Researcher: The starting design is a nanobody against a Rieske domain-containing protein from Sedentaria.

Target: MADSNWHKVGDVTSLSRRRCHPLYAETNKNDDLVLLFARGQFHAMEAWCSHLGGPLFKGDIEDFQGRPHIMCPWHGYMFDVEKGTNSIGLRQEVFPTKVEEGHVWVQYKCPLKLEPIGR

Starting binder: EVQLVESGGGLVQPGGSLRLSCAASGFTDDFSRDSWVRQAPGKGLEWVSYIKDDGSLTNYADSVKGRFTISRDNSKNTLYLQMNSLRAEDTASYYCARREATRTAQLVWGQGTLVTVSS

This is the structural model for those sequences.
């Protein structure tokens, strides 16, 4: 089960050039993730803010209290990229990542793509 | 043809309880992210709570934490808000909002149900 839930999302060298990449889920768009790169590590979390659904992949990564956070562009809620927590107790779901054989992998219920799905 | 219909509002004394329901119809999938939002008379919208499609993650505004519980029953396509220890400042029209599994930024809103907390 755990090994079957790992999905390759792309090349480490290419993905480390930007701080944010939307990851498009094959199931439906509410399942999309955002891949975050901060302080040399990849992180994955739900793409849609757990407040009212703002697009986290359009937000900025900001240092807050010594840790990188993704800031929702709609209402400014910031979530710790590793823990998915914020200062007022909101939680954003996060998912394990790993780097193996030059590729980034995300543990998730369905395959993820770097390009939009639904053509 | 999609529709959200709230019910369960009414007049209640301070310290009382109410359970609101939001019945969903016309939606073709059940991968929604749902919220409760309220509007006090003459005021702006105030977000209350959020629930993930499988119920595994919930968030609450500080003003309702410990008193309100959001839940859902996907077999009945129904969202709930259990409101305990009600206060006069909880008086508002309560709306459910649903983010569909599409890429639109828009929410589908119900018509609201009035909760009046008064002696």
């Amino acid at each position: 089960m755990a090994d079957s839930n790992w999905h390759k999302v792309g090349d480490v060298t290419s993905l480390s050039r930007r701080r944010c990449h939307p990851l498009y889920a094959e199931t439906n768009k509410n399942d999309d993730l955002v891949l975050l790169f901060a302080r040399g590590q990849f992180h994955a979390m739900e793409a849609w803010c757990s407040h009212l659904g703002g697009p986290l992949f359009k937000g900025d990564i900001e240092d807050f209290q010594g840790r990188p956070h993704i800031m929702c562009p709609w209402h400014g809620y910031m979530f710790d990229v590793e823990k998915g927590t914020n200062s007022i107790g909101l939680r954003q779901e996060v998912f394990p990542t790993k780097v193996e054989e030059g590729h980034v992998w995300v543990q998730y219920k369905c395959p993820l793509k770097l390009e939009p799905i639904g053509r | 043809e999609v529709q959200l219909v709230e019910s369960g509002g009414g007049l209640v004394q301070p310290g009382g309880s109410l359970r609101l329901s939001c019945a969903a119809s016309g939606f073709t999938d059940d991968f929604s992210r749902d919220s409760w939002v309220r509007q006090a008379p003459g005021k702006g919208l105030e977000w209350v709570s959020y629930i993930k499609d499988d119920g595994s993650l919930t968030n609450y505004a500080d003003s309702v934490k410990g008193r309100f519980t959001i839940s859902r029953d996907n077999s009945k396509n129904t969202l709930y808000l259990q409101m305990n220890s009600l206060r006069a400042e909880d008086t508002a029209s309560y709306y459910c909002a649903r983010r569909e599994a599409t890429r639109t930024a828009q929410l589908v809103w119900g018509q609201g149900t009035l909760v009046t907390v008064s002696s």

Numbering runs sequentially along each chain, not by an antibody scheme. How does the binder sit?

Modeller: Every structure and binding outcome here is computed, not measured. In CDR1, R33 hydrogen-bonds to the target's N30 backbone and forms a salt bridge with its E46. In CDR2, K52 pairs with the target's E46 and E93, while L57 rests against its R91 and E93. Framework W47 covers the target's H51, L52 and L90, and R99 of CDR3 lies along its W48 and G53. Each design is built on the baseline, the best so far, and replaces it only by improving on it.

Researcher: Claim: a design with S32L, R33L and L57F binds about as well as the start. True or false?

Modeller: False; it is predicted to bind worse, and no reliable pose emerges. Leucine cannot reproduce R33's hydrogen bond to the target's N30 or its salt bridge with E46. That may matter, but positions 32 and 57 also gain bulk, so the cause is unresolved.

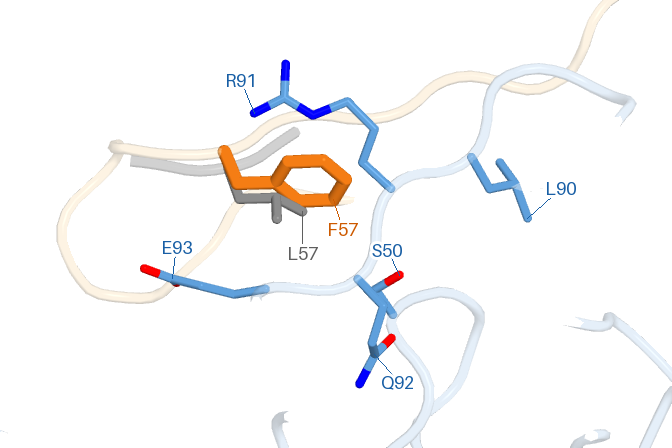
L57F, laid onto the earlier design's pose near the target's R91 and E93, with the old side chain gray, the new one orange and target residues blue. Each close-up shows one of several predicted models, with close polar atoms joined by dashes; the text goes by what most predictions agree on, which may be fewer bonds.

Researcher: I'm deciding whether to order a design with F31N, L57R and A101F. Is it better or worse than the baseline?

Modeller: Better; predicted binding improves, and this becomes the baseline. R57 adds a salt bridge to the target's E46 and a hydrogen bond to its R91 backbone. F101 lies against the target's K29, N30 and W48, where alanine only grazed the first two, and N31 keeps contact with its N28. The pose shifts, bringing R33 against the target's W48 but costing K52 its bridge to E46. No single substitution can take the credit.

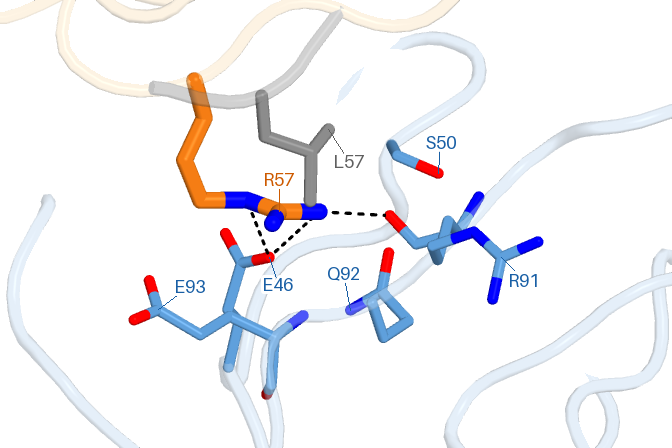
L57R near the target's E46, R91 and E93.

Researcher: Would R33Q be preferred over this baseline?

Modeller: No; neither is predicted to bind better, so R33 stays. Glutamine keeps a hydrogen bond to the target's N30 but gives up the E46 salt bridge and the W48 contact. A positive charge seems dispensable here.

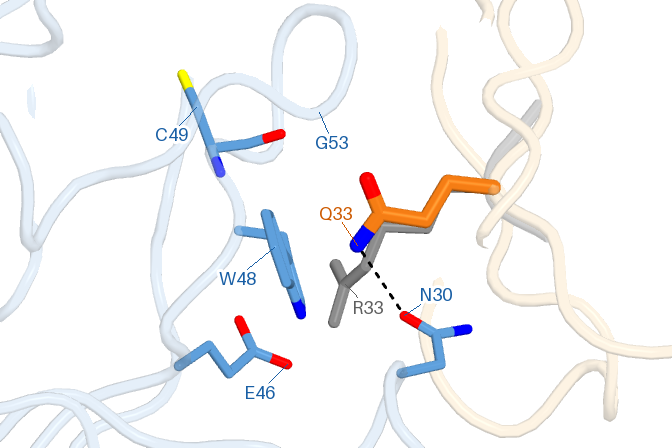
R33Q near the target's N30, E46 and W48.

Researcher: What does L107R do to binding?

Modeller: It greatly weakens predicted binding, leaving no dependable pose. L107, in CDR3, rests against the target's L52. A long, charged side chain probably suits that hydrophobic contact poorly.

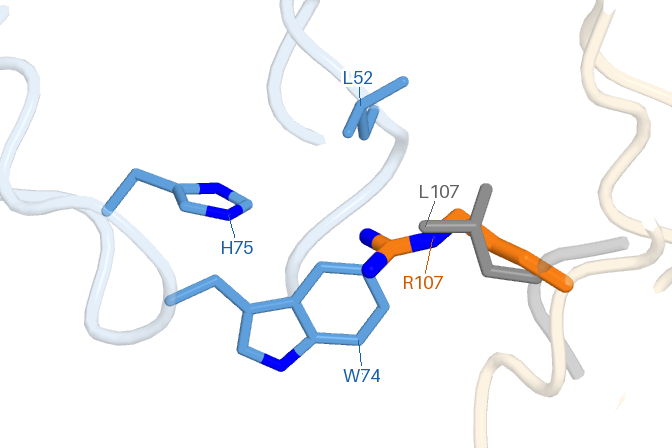
L107R near the target's L52, W74 and H75.

Researcher: Claim: the R33W design and the baseline bind about equally. True or false?

Modeller: False; it is predicted to bind far worse, with no settled placement. Arginine threads between the target's N30, E46 and W48. Since glutamine is tolerated, the rigid bulk of tryptophan is a likelier problem than the lost charge.

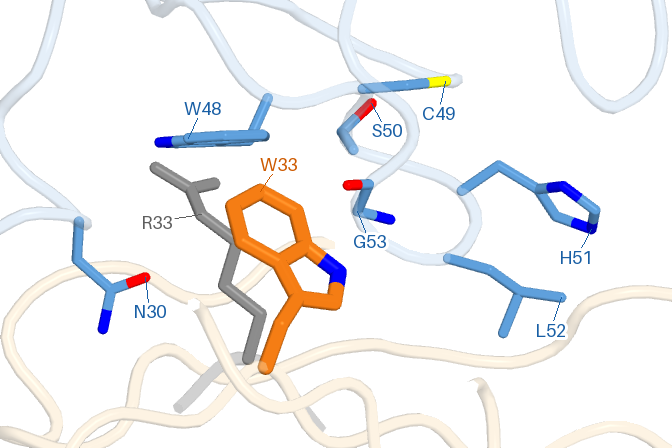
R33W near the target's N30, W48 and C49.

Researcher: Before I order R57D, is it better or worse than the baseline?

Modeller: Far worse in the prediction, and the pose becomes uncertain. R57 lies against the target's E46 and E93 and bonds to its R91 backbone. Aspartate is too short to copy that and brings negative charge toward those glutamates, so repulsion is a plausible cause.

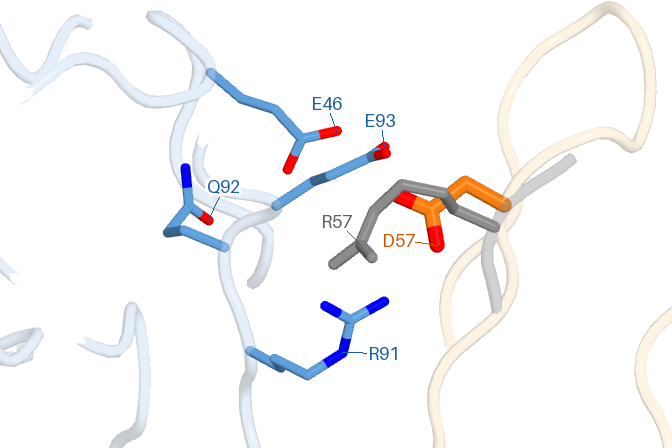
R57D near the target's E46, R91 and E93.

Researcher: Would Y50R with K52E be preferred?

Modeller: No, the baseline is predicted to bind far better, and this design finds no convincing pose. The binder's Y50 sits against the target's S50, and its K52 now pairs with the target's D31. Glutamate would turn that attraction into repulsion, although it removes a like charge near the target's K109. Losing the tyrosine ring could also be responsible.

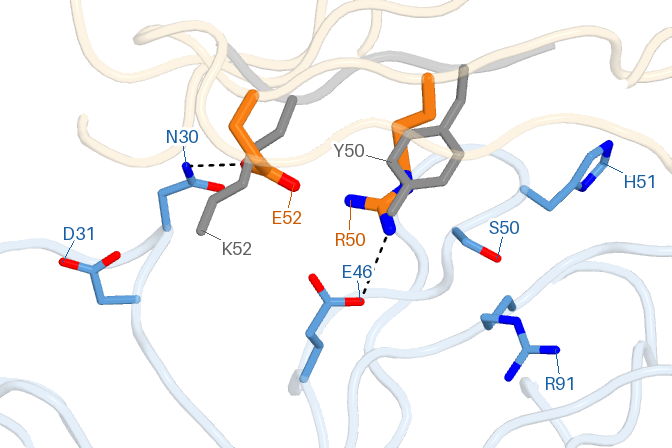
Y50R and K52E near the target's N30, D31 and S50.

Researcher: What does N31Y do?

Modeller: Nothing notable; predicted binding holds steady, and N31 stays. Both side chains touch the target's N28, so the position appears to accept small or aromatic residues. Elsewhere, the binder's K65 comes near the like-charged target R91, without an evident net cost.

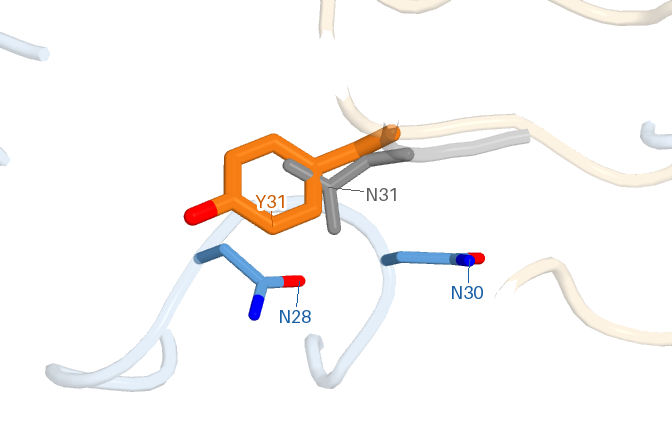
N31Y beside the target's N28 and N30.

Researcher: Claim: S32Q with R33T binds about as well as the baseline. True or false?

Modeller: False; predicted binding is far worse, with no trustworthy pose. S32 bonds to the target's N30 through its own backbone, which glutamine could in principle do too. Threonine may be too short for R33's polar contacts, but crowding at 32 cannot be excluded.

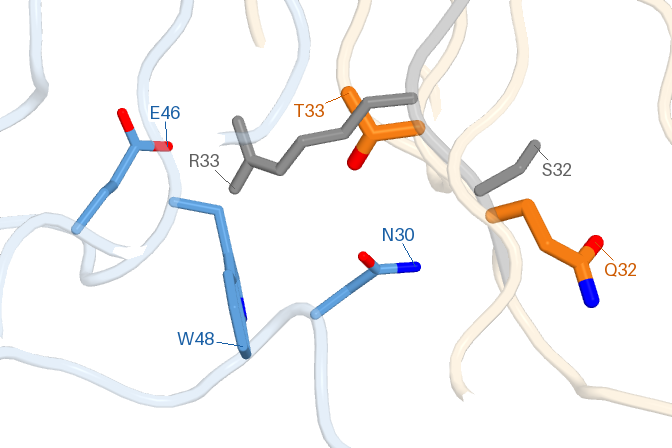
R33T and S32Q near the target's N30, E46 and W48.

Researcher: If I order R99S, should I expect better or worse binding?

Modeller: Far worse, by the prediction, and the binder has no clear placement. R99 stretches across the target's W48, G53 and W74 and hydrogen-bonds to the G53 backbone. Arginine suits aromatic rings because of its long chain and flat, charged tip. Serine probably leaves that surface uncovered.

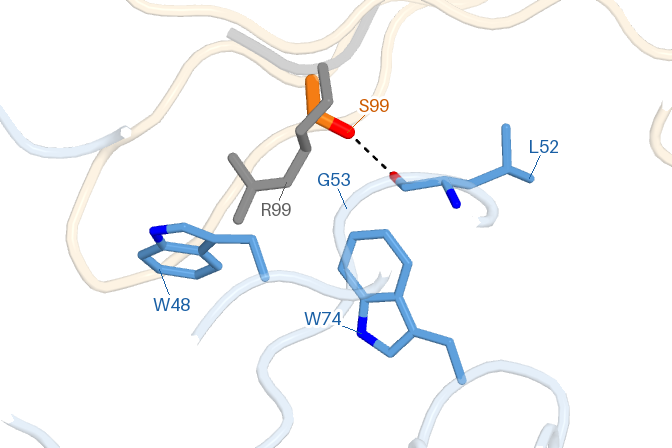
R99S near the target's W48, G53 and W74.

Researcher: Would a design with S35T, Y50L and F101L be preferred?

Modeller: No, the baseline is computed to bind far better; this design's pose is unresolved. Threonine adds a methyl where S35 bonds to the target's H51 backbone. The leucines remove the rings that meet the target's S50 and its K29, N30 and W48. Any of these could disturb the fit.

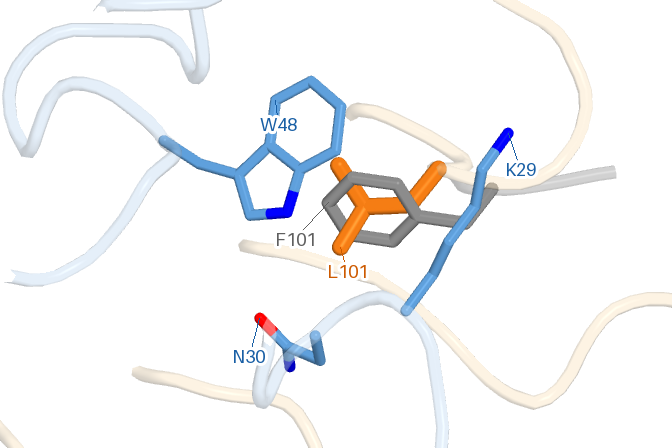
F101L near the target's K29, N30 and W48.

Researcher: What do R33N, R99V and F101Y do together?

Modeller: They sharply weaken predicted binding, and no reliable pose remains. Asparagine has less reach toward the target's N30, valine cannot span its W48 and W74, and tyrosine adds a hydroxyl near its K29. Given the R99S result, losing R99 may be enough, so this says little about the other substitutions.

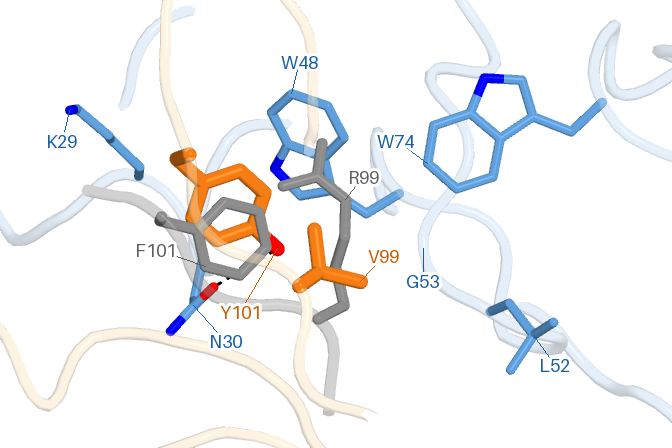
F101Y and R99V near the target's K29, W48 and W74.

Researcher: Claim: the L107V design and the baseline bind about equally. True or false?

Modeller: False; it is predicted to bind better and becomes the baseline. Valine keeps the contact with the target's L52 and also meets its W74. Taken with L107R, this suggests that a compact hydrophobic side chain fits best here.

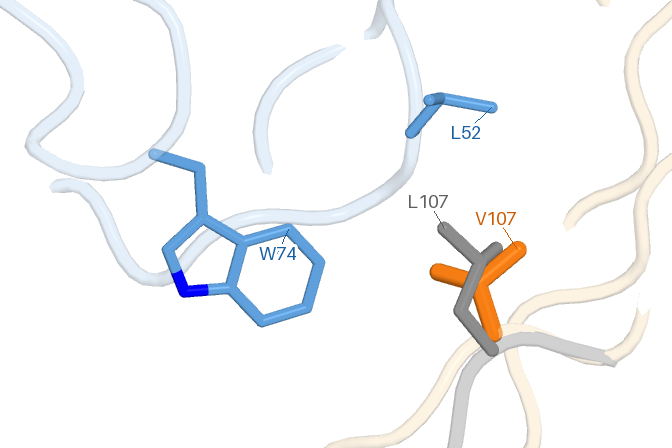
L107V near the target's L52 and W74.

Researcher: I'm considering ordering D53N, A97G and F101L together. Better or worse than the new baseline?

Modeller: Far worse; predicted binding drops and the pose is in doubt. The binder's D53 hydrogen-bonds to the target's N30, which asparagine might still do. A97 only brushes the target's L52, but glycine could loosen the base of CDR3. Leucine again removes the ring beside the target's W48. F101L recurs in poor designs, yet never alone, so it remains only a suspect.

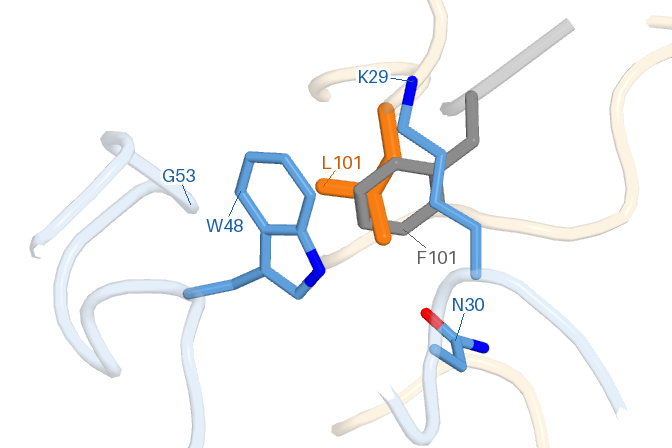
F101L near the target's K29, W48 and G53.

Researcher: Would R33V be preferred over the baseline?

Modeller: No, the baseline is predicted to bind far better, and this design has no dependable pose. Valine's short, branched side chain cannot make R33's hydrogen bonds to the target's N30. Alongside the glutamine and tryptophan results, that suggests a need for something long, slim and polar.

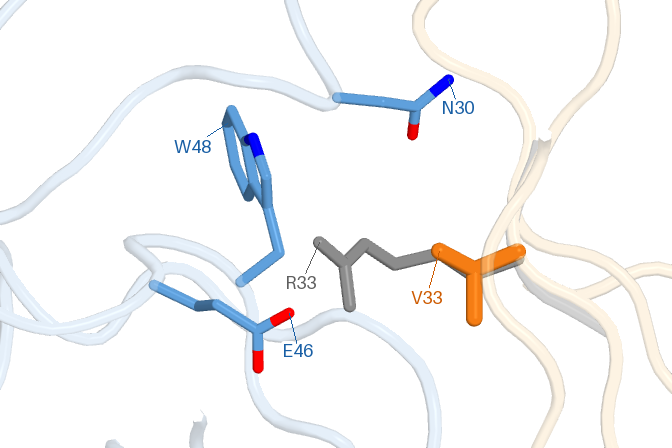
R33V near the target's N30, E46 and W48.

Researcher: What does R99G with F101P do to binding?

Modeller: It weakens predicted binding severely, with no credible placement. The pair removes side chains that cover the target's K29, W48 and W74. Glycine adds flexibility and proline restricts the backbone, so CDR3 may also change shape.

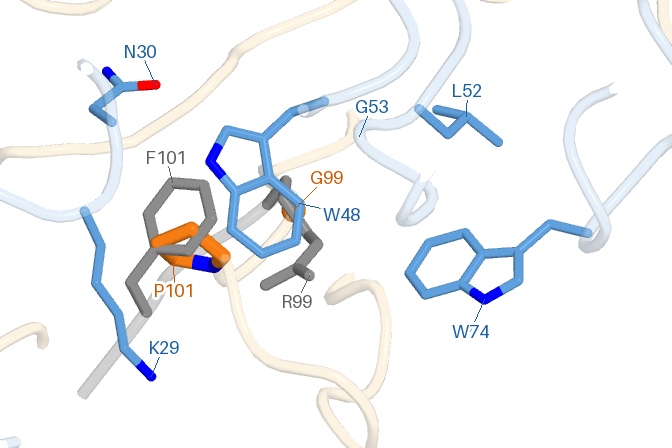
F101P and R99G, laid onto the earlier design's pose near the target's K29, W48 and W74.

Researcher: Claim: R33Q with D34M binds about as well as the baseline. True or false?

Modeller: False; it is predicted to bind far better and becomes the baseline. Q33 gives up the salt bridge to the target's E46, but bonds to the target's C49 backbone and, through its own backbone, to N30. The binder's N31 backbone and S32 also form new bonds to N30, while S32's backbone bond and N31's contact with the target's N28 disappear.

Neither residue at 34 touches the target consistently. That position usually points into a nanobody's core, so methionine may support CDR1 better than aspartate. R33Q alone made little difference on an earlier baseline, which hints at a role for D34M, but D34M is never tried alone.

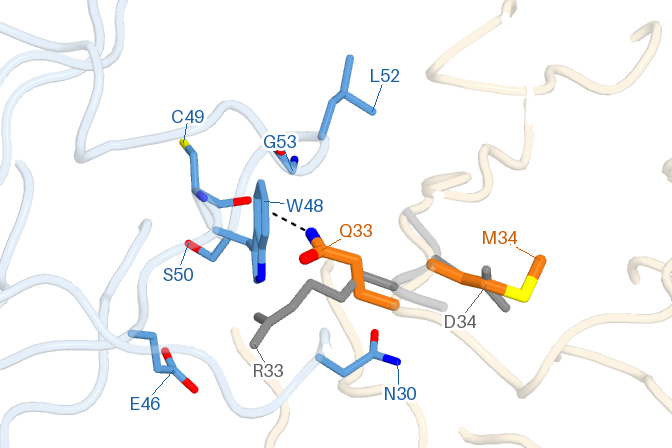
R33Q and D34M near the target's N30, W48 and C49.

Researcher: Which design is best overall?

Modeller: That one, carrying F31N, R33Q, D34M, L57R, A101F and L107V. Its interface is modelled with confidence, and it is predicted to bind far better than the start.

Final binder: EVQLVESGGGLVQPGGSLRLSCAASGFTDDNSQMSWVRQAPGKGLEWVSYIKDDGSRTNYADSVKGRFTISRDNSKNTLYLQMNSLRAEDTASYYCARREFTRTAQVVWGQGTLVTVSS

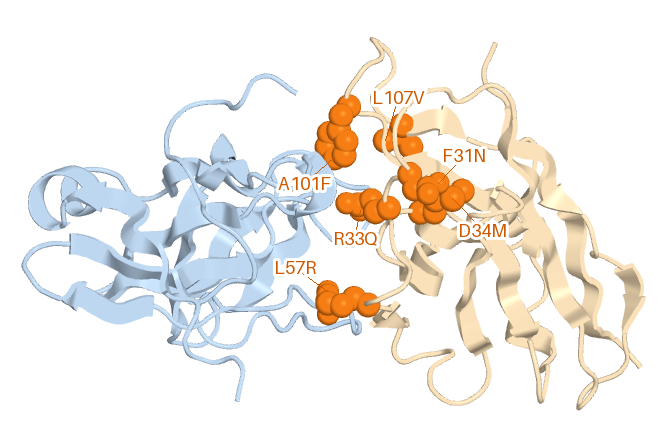
The whole final complex, with the target pale blue, the binder pale orange and side chains that differ from the start as orange spheres.

Researcher: What does this target want from a binder?

Modeller: The predictions favor a CDR1 that hydrogen-bonds around the target's N30, with a long, slim, polar residue at 33, best seen as glutamine beside M34. Position 31 is more permissive. They favor arginine at 57, facing the target's E46 and E93, and at 99, across its W48 and W74. A compact hydrophobic residue at 107 suits the target's L52 and W74 patch. F101 against the target's K29 and W48 is worth keeping, as are S35, Y50 and K52, though none is changed alone.

The predictions argue against tryptophan or valine at 33, negative charge at 57, a short side chain at 99 and arginine at 107.